# Antibody variants against YtxJ

The target is the bacillithiol system redox-active protein YtxJ from Balneolaceae.

Target sequence: MLNALKQFFGSALEDHSPQYKHWNAVDGEEAIKEILMKSNSLPQVIYKHSTRCATSYLALKDLQNLSEEDLEKADFYLVDVIQQRGLSRTIADELGVRHESPQLIVVEEGSVIWHGSHYQVKAQALSDLLQF

Starting antibody Fv, with heavy and light chains each numbered sequentially: VH: EVQLVQSGAEVKKPGSSVKVSCKASGGTFRRHPISWVRQAPGQGLEWMGGILPAIDTTNYAQKFQGRVTITADESTSTAYMELSSLRSEDTAVYYCARAERRGGRRFHSWGQGTLVTVSS VL: NFMLTQPHSVSESPGKTVTISCTRSSGDIERYQVYWYQQRPGSAPTTVIYRADERLSGVPDRFSGSIDSSSNSASLTISGLKTEDEADYYCQSGTYIGFTAVFGGGTKLTVL

This is the structural model for those sequences.
């Protein structure tokens, strides 16, 4: 799973800090419960990515503008919506957020505090939200 | 810590609107949700809606959807709640409350309350 | 949408223990935090418990909260009751939508 994340960030990460170290895979539906529990202590950021969508790659490139300080303020997860279709649907059902890609979902205290899709998927949106 | 000071009591006629202010002092304004909660005489607490100022995002209780507008002014650290088309059953004390976390439900600080009386 | 149901009133003698329940009608109570607020007559509410069993600073340790997932309920327990504990108590929780809240109907605690 980490190697797959490295491939998603590969071409852009070679020019910047290794951001893939901050991004986690979601290993099945049981991981969703752990994410919800962790959201009581630290924000949980879920990014849904489509490998078949040019807009998703533009969003992923923009997300690489997150600073190390921003990346330390939350736990970050990448979901490949093509290879993990069942998981993507479960996330939509459990969080009550209609499935879209690219999509960011931010969870705190077991609840979605913000979500954004398509052009709303921006590093700046997360940076603004994560500033405390 | 954070102190919330609300505007004074108001007497309103049915069909009019009221706008209550809630000024926060101490702490960071933009990154903490502000909620509005009312309490009619002899009744319990009723959540009306809330705002997260940093992203200017609001959520409202279904009962008040279409009648309530919640806003925030970061430059003055002040949240506002405006309730329109007032009825006698809107007579209540209106509280603002600030959450410690962005989940927006752990209210740590409460305003002193603003009595709004709607009389015909 | 969901409701939080509390008993309308409870009473108990000084020095005794009282428990106030808060039952959630739908959705798993364990997923959402339950918060408890105290309101004395004529005053704004104050926060007592801001997790199942995490007290706000300055709240006596005789106040405790708990969750019972089998009954989908939360409880506020007050031991060593004092006359100053006489107040209305509200539970509060939310949904999957952030910075939203729902209050229980409230429980009047009388200390006789």
């Amino acid at each position: 799973m980490l190697n797959a994340l490295k491939q998603f960030f590969g071409s852009a990460l070679e020019d910047h800090s290794p951001q893939y170290k901050h991004w986690n895979a979601v290993d099945g539906e049981e991981a969703i419960k752990e994410i919800l529990m962790k959201s009581n202590s630290l924000p949980q950021v879920i990014y849904k990515h489509s490998t078949r969508c040019a807009t998703s790659y533009l969003a992923l490139k923009d997300l690489q503008n997150l600073s190390e300080e921003d990346l330390e303020k939350a736990d970050f997860y990448l979901v490949d919506v093509i290879q993990q279709r069942g998981l993507s649907r479960t996330i939509a059902d459990e969080l009550g957020v209609r499935h879209e890609s690219p999509q960011l979902i931010v969870v705190e205290e077991g609840s979605v505090i913000w979500h954004g899709s398509h052009y709303q998927v921006k590093a700046q949106a997360l940076s603004d939200l994560l500033q405390f | 810590e954070v102190q919330l000071v609300q505007s004074g009591a108001e007497v309103k006629k049915p069909g009019s609107s009221v706008k209550v202010s809630c000024k926060a002092s101490g702490g960071t304004f933009r990154r903490h949700p502000i909620s509005w909660v009312r309490q009619a005489p002899g009744q319990g607490l009723e959540w009306m809606g809330g705002i997260l100022p940093a992203i200017d995002t609001t959520n409202y209780a279904q009962k008040f959807q279409g009648r309530v507008t919640i806003t925030a002014d970061e430059s003055t650290s002040t949240a506002y709640m405006e309730l329109s088309s007032l009825r006698s059953e809107d007579t209540a004390v209106y509280y603002c409350a600030r959450a410690e976390r962005r989940g927006g439900r752990r209210f740590h600080s409460w305003g002193q309350g603003t009595l709004v009386t709607v009389s015909s | 949408n969901f409701m939080l149901t509390q008993p309308h009133s409870v009473s108990e003698s000084p020095g005794k223990t009282v428990t106030i329940s808060c039952t959630r009608s739908s959705g798993d109570i364990e997923r959402y935090q339950v918060y408890w607020y105290q309101q004395r007559p004529g005053s704004a509410p104050t926060t007592v418990i801001y997790r199942a069993d995490e007290r706000l600073s300055g709240v006596p340790d005789r106040f405790s909260g708990s969750i019972d997932s089998s009954s989908n309920s939360a409880s506020l327990t007050i031991s060593g009751l004092k006359t100053e504990d006489e107040a209305d108590y509200y539970c509060q929780s939310g949904t999957y939508i952030g910075f939203t809240a729902v209050f229980g109907g409230g429980t009047k605690l009388t200390v006789l």

Every structure and outcome here comes from computation, and none has been measured.

## Light R31Y and G98F

With light R31Y and G98F together, the variant scores far below the starting design, our initial template. In the template, light Arg31 forms a salt bridge with target Glu94, and light Gly98 shares a backbone hydrogen bond with target Val112. The variant cannot be placed reliably on the target, so contacts cannot tell us which aromatic replacement is responsible.

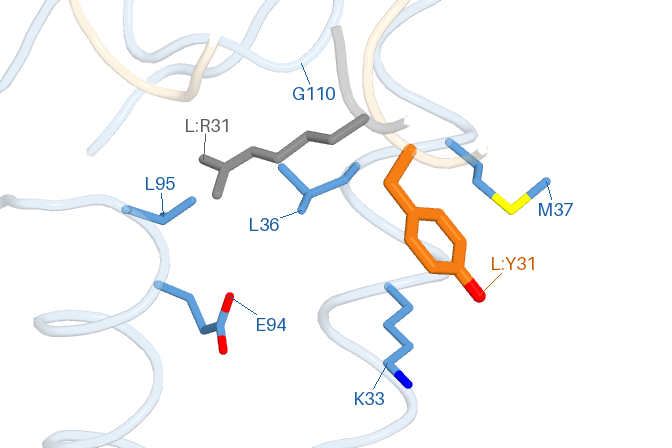
Light R31Y near target Lys33, Leu36 and Glu94, with the old side chain gray, the new one orange and target residues blue. Each close-up shows one of several predicted models, with close polar atoms joined by dashes; the discussion ignores those that don't recur across predictions.

## Light R31I

Light R31I makes predicted binding much stronger. Isoleucine gives up the salt bridge to target Glu94, but rests against Lys33 and Leu36 on a target helix while its backbone hydrogen-bonds to target Asn40. Light Asp28 and Glu30 also gain salt bridges to that lysine. A compact hydrophobic residue may suit this spot better than a positive charge beside a lysine. This variant becomes the template.

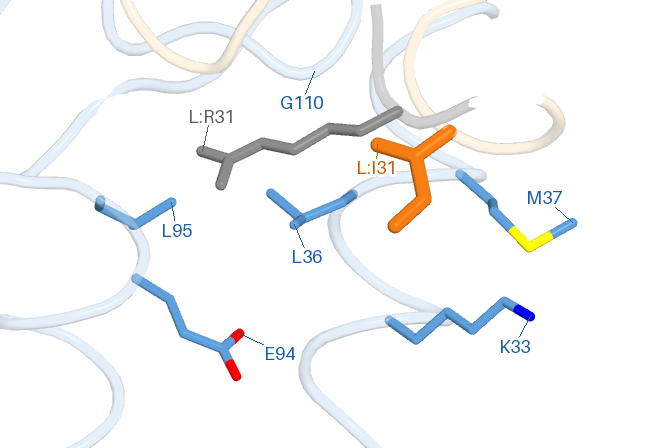
Light R31I near target Lys33, Leu36, Met37 and Glu94.

## Light I31N

The predicted effect of light I31N is strongly negative. No dependable pose emerges, so any explanation is tentative. Asparagine is close to isoleucine in size but polar, and probably cannot reproduce its nonpolar contact with target Leu36 and the stem of Lys33.

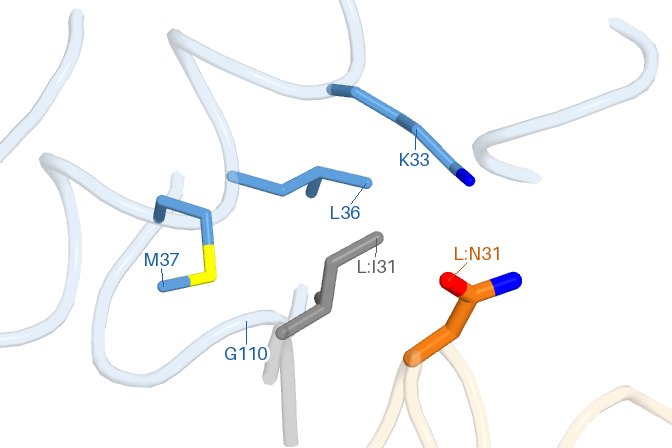
Light I31N beside target Lys33, Leu36 and Met37.

## Light I97S and G98P

Combining light I97S and G98P scores above the template, and both are carried forward. Light position 97 only grazes target Ser111 either way. Light Pro98, which has no backbone NH, trades glycine's hydrogen bond with target Val112 for packing against it, and heavy Ala54 gains contact with target Phe132. Proline may also stiffen the loop, though neither replacement can be credited alone.

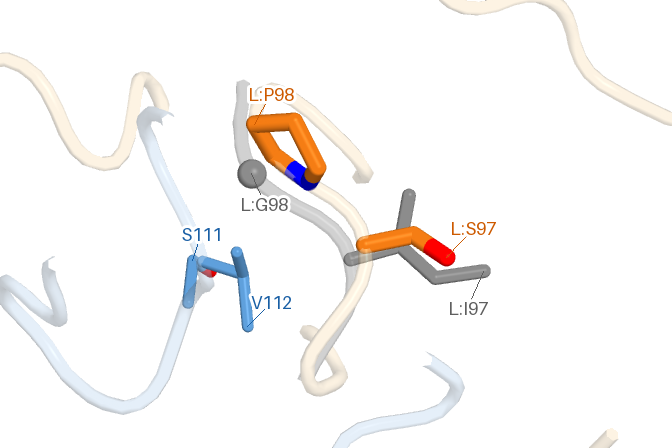
Light I97S and G98P with target Ser111 and Val112.

## Heavy G103V

Heavy G103V is expected to hurt. Glycine's backbone hydrogen bond to target Glu109 gives way to valine contacts with target Glu108, Glu109 and Ser111. Nearby, heavy Arg101 loses its bond to target Asn40, and heavy Arg102 its packing against target Glu108. The branched side chain may distort a loop that depends on glycine's flexibility.

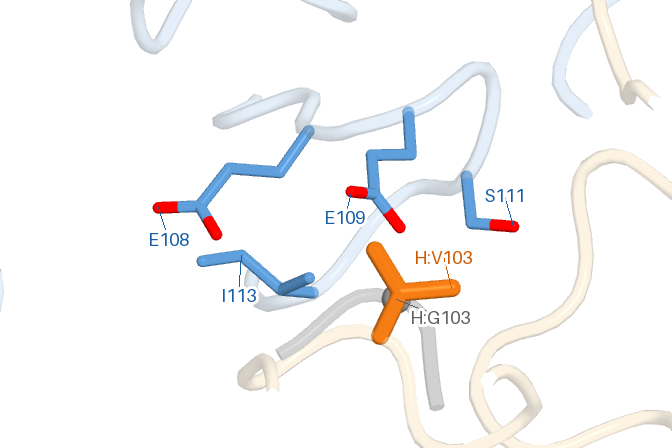
Heavy G103V among target Glu108, Glu109, Ser111 and Ile113.

## Heavy I55E and light T95E

Predicted binding is weaker with heavy I55E and light T95E. Heavy Ile55 brushes target Ile113, whereas the glutamate finds no lasting partner. Light Glu95 keeps threonine's backbone bond to target Ser111, but heavy Gly104 loses its bond to target Glu109. Extra negative charge may be unwelcome near an acidic target loop, although the two effects cannot be separated.

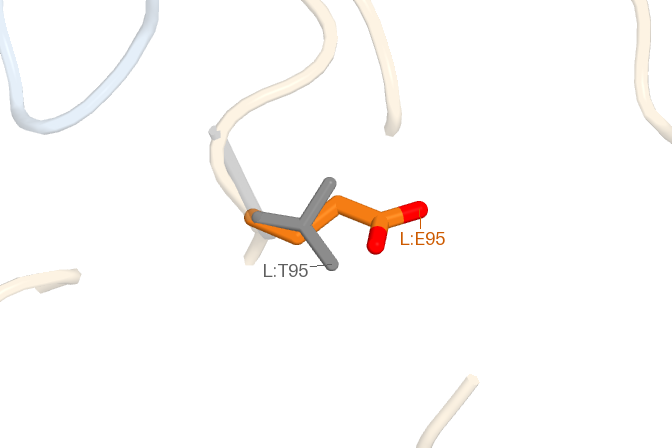
Light T95E, with no target residue near enough to draw.

## Heavy G104N and R105Y

The variant carrying heavy G104N and R105Y scores far below the template. Both new residues bond to target Glu109 through their backbones, but heavy Arg105's hydrogen bond to target Ser111 disappears. Heavy Arg102 also leaves target Ile113, and light Ile31 leaves target Lys33. Some new bonds form elsewhere, suggesting a rearrangement that costs more than it returns. Either replacement could drive it.

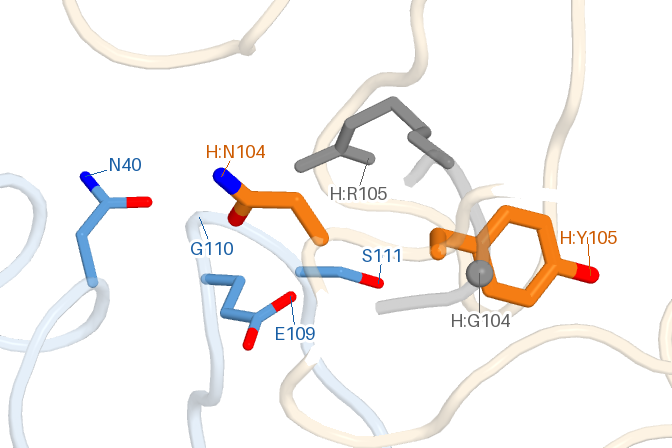
Heavy G104N and R105Y near target Asn40, Glu109 and Ser111.

## Heavy R102V

For heavy R102V, the predicted effect is negative. Arginine does two jobs here: it lies against target Ile113 and Phe132, while its charged tip pairs with target Glu108 and bonds to the backbone of target Leu129. Valine keeps only the nonpolar contacts. Heavy Arg101 takes over the salt bridge, apparently without making up the loss.

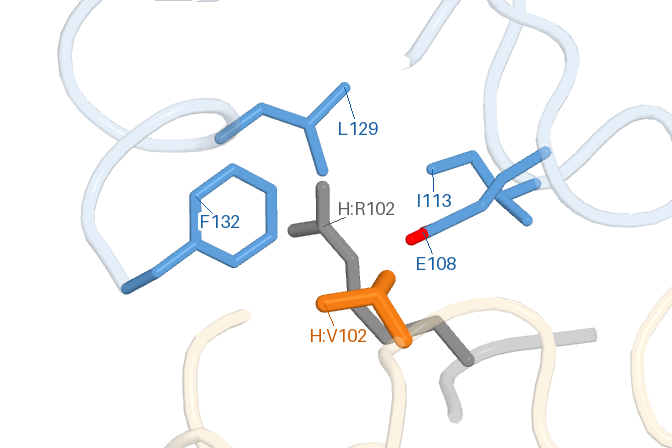
Heavy R102V with target Glu108, Ile113, Leu129 and Phe132.

## Heavy R101S

Heavy R101S leaves predicted binding about the same, so the template stays. Arginine touches target Glu109 and bonds to the backbone of target Asn40. Serine instead hydrogen-bonds to that glutamate, while heavy Gly104 loses its own bond there. A long, charged side chain seems dispensable at heavy position 101.

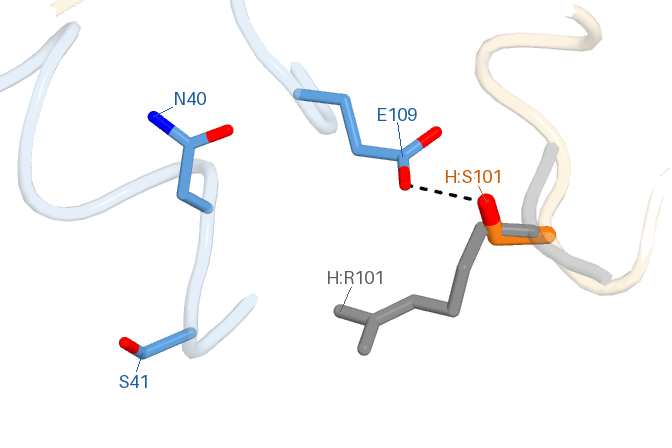
Heavy R101S near target Asn40, Ser41 and Glu109.

## Light Y96I

Light Y96I is expected to help and joins the template. Both residues touch target Leu95 and pair backbone to backbone with target Val112, but isoleucine exchanges contact with target Gly96 for packing against that valine. Its branched shape may fit the target strand more snugly. Elsewhere, heavy Arg102 gains a backbone bond to target Glu108, and light Arg51 settles against target Asn40.

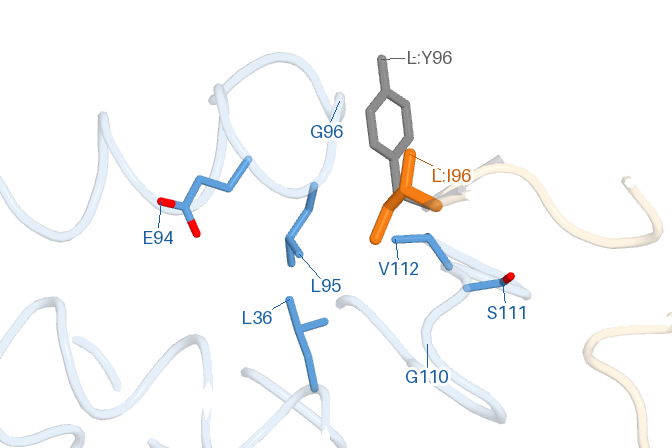
Light Y96I beside target Leu95, Gly96 and Val112.

## Light I96R

The light I96R variant scores about level with the template, which keeps isoleucine. Arginine preserves the backbone bond to target Val112 and the contact with target Leu95. It loses packing against the valine but reaches the backbones of target Asp93 and Glu94, and those hydrogen bonds plausibly compensate.

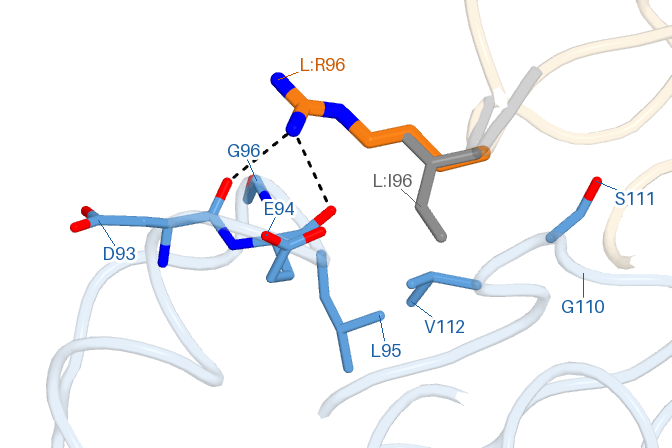
Light I96R near target Asp93, Glu94, Leu95 and Val112.

## Heavy R105K

The predicted effect of heavy R105K is neutral, and arginine stays. Lysine makes the same hydrogen bonds, to target Ser111 and the backbone of target Glu109. Either long, positively charged donor appears able to do this job.

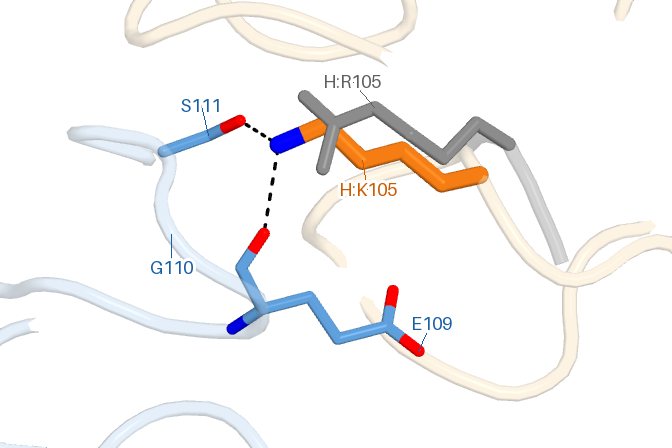
Heavy R105K with target Glu109, Gly110 and Ser111.

## Heavy R105E

Reversing the charge with heavy R105E weakens predicted binding. Glutamate loses the bonds to target Glu109 and Ser111 and finds no stable substitute, while heavy Arg102 slips off target Ile113. The new side chain cannot donate hydrogen bonds as arginine does, and the target's acidic loop probably repels it.

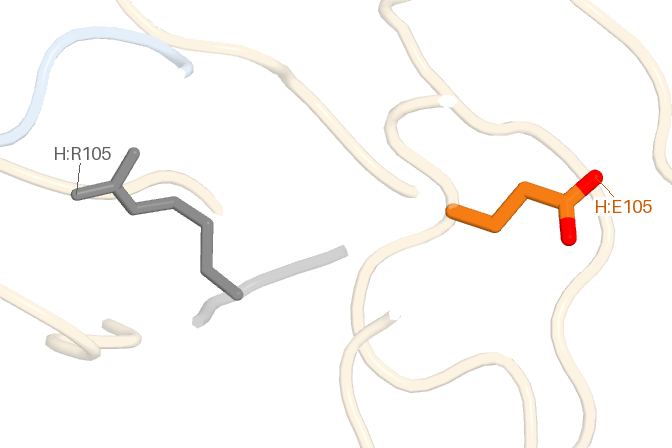
Heavy R105E, with the old binder overlaid on the new pose and no target residue close enough to show.

## Heavy R102F and light Y32T

Together, heavy R102F and light Y32T score below the template. Heavy Phe102 sits against target Ile113, Leu129 and Phe132 but cannot keep arginine's salt bridge to target Glu108. Heavy Gly103 and Gly104 also lose their bonds to target Glu109. Light position 32 touches target Gly110 either way, so the contacts point toward the heavy replacement without isolating it.

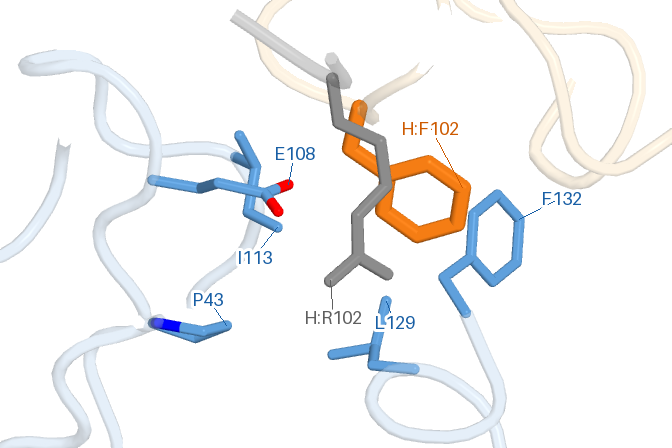
Heavy R102F among target Glu108, Ile113, Leu129 and Phe132.

## Heavy R105Y

On its own, heavy R105Y is expected to hurt. Tyrosine bonds to target Glu108 and lies against Glu109 and Ile113, but arginine's bonds to target Ser111 and the Glu109 backbone are gone. Heavy Arg102 also loses part of its hold on target Glu108, so the ring may be displacing useful contacts. The drop is smaller than when heavy G104N accompanies it, suggesting that asparagine adds a cost in that pairing.

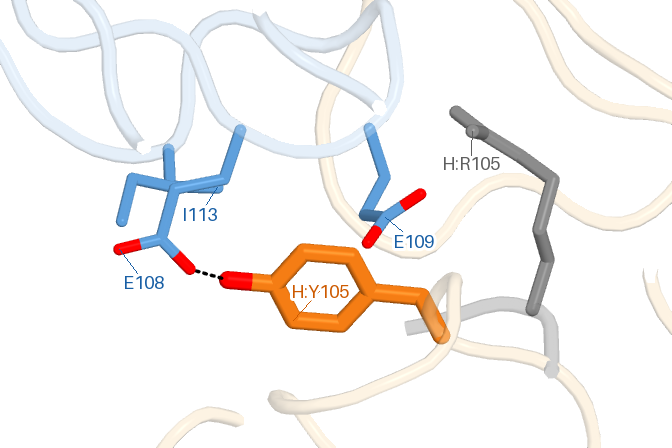
Heavy R105Y near target Glu108, Glu109 and Ile113, with the old binder overlaid on the new pose.

## The resulting design

The best design in the series carries light R31I, Y96I, I97S and G98P, with the heavy chain unchanged. It scores far above the start, and its interface is predicted with confidence.

Final sequence: VH: EVQLVQSGAEVKKPGSSVKVSCKASGGTFRRHPISWVRQAPGQGLEWMGGILPAIDTTNYAQKFQGRVTITADESTSTAYMELSSLRSEDTAVYYCARAERRGGRRFHSWGQGTLVTVSS VL: NFMLTQPHSVSESPGKTVTISCTRSSGDIEIYQVYWYQQRPGSAPTTVIYRADERLSGVPDRFSGSIDSSSNSASLTISGLKTEDEADYYCQSGTISPFTAVFGGGTKLTVL

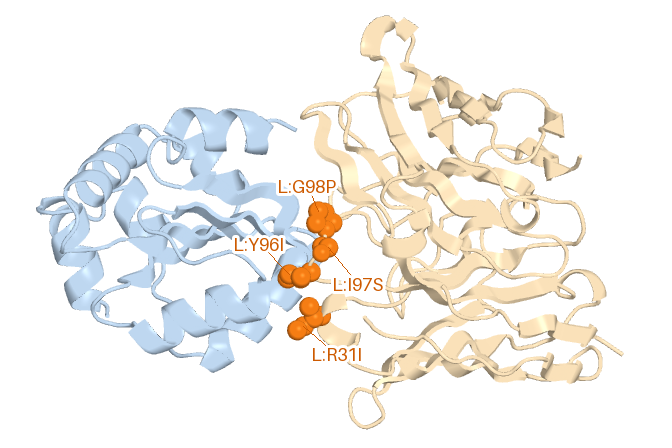
The whole final complex, with the target pale blue, the binder pale orange and side chains that differ from the start as orange spheres.

## What YtxJ wants from a binder

At the target helix bearing Lys33 and Leu36, the predictions favor a compact hydrophobic residue at light 31, with acidic light 28 and 30 pairing with the lysine. Along the target strand at Val112, they favor backbone pairing from light 96, where isoleucine and arginine do similarly well, followed by serine and proline together at light 97 and 98.

Around target Glu108 and Glu109, they favor arginine at heavy 102, glycines at heavy 103 and probably 104, and arginine or lysine at heavy 105. Heavy 101 tolerates serine.

The predictions argue against asparagine at light 31, valine at heavy 102 or 103, and glutamate or tyrosine at heavy 105. At this acidic loop, extra packing appears to be a poor trade for well-placed hydrogen bonds and complementary charge.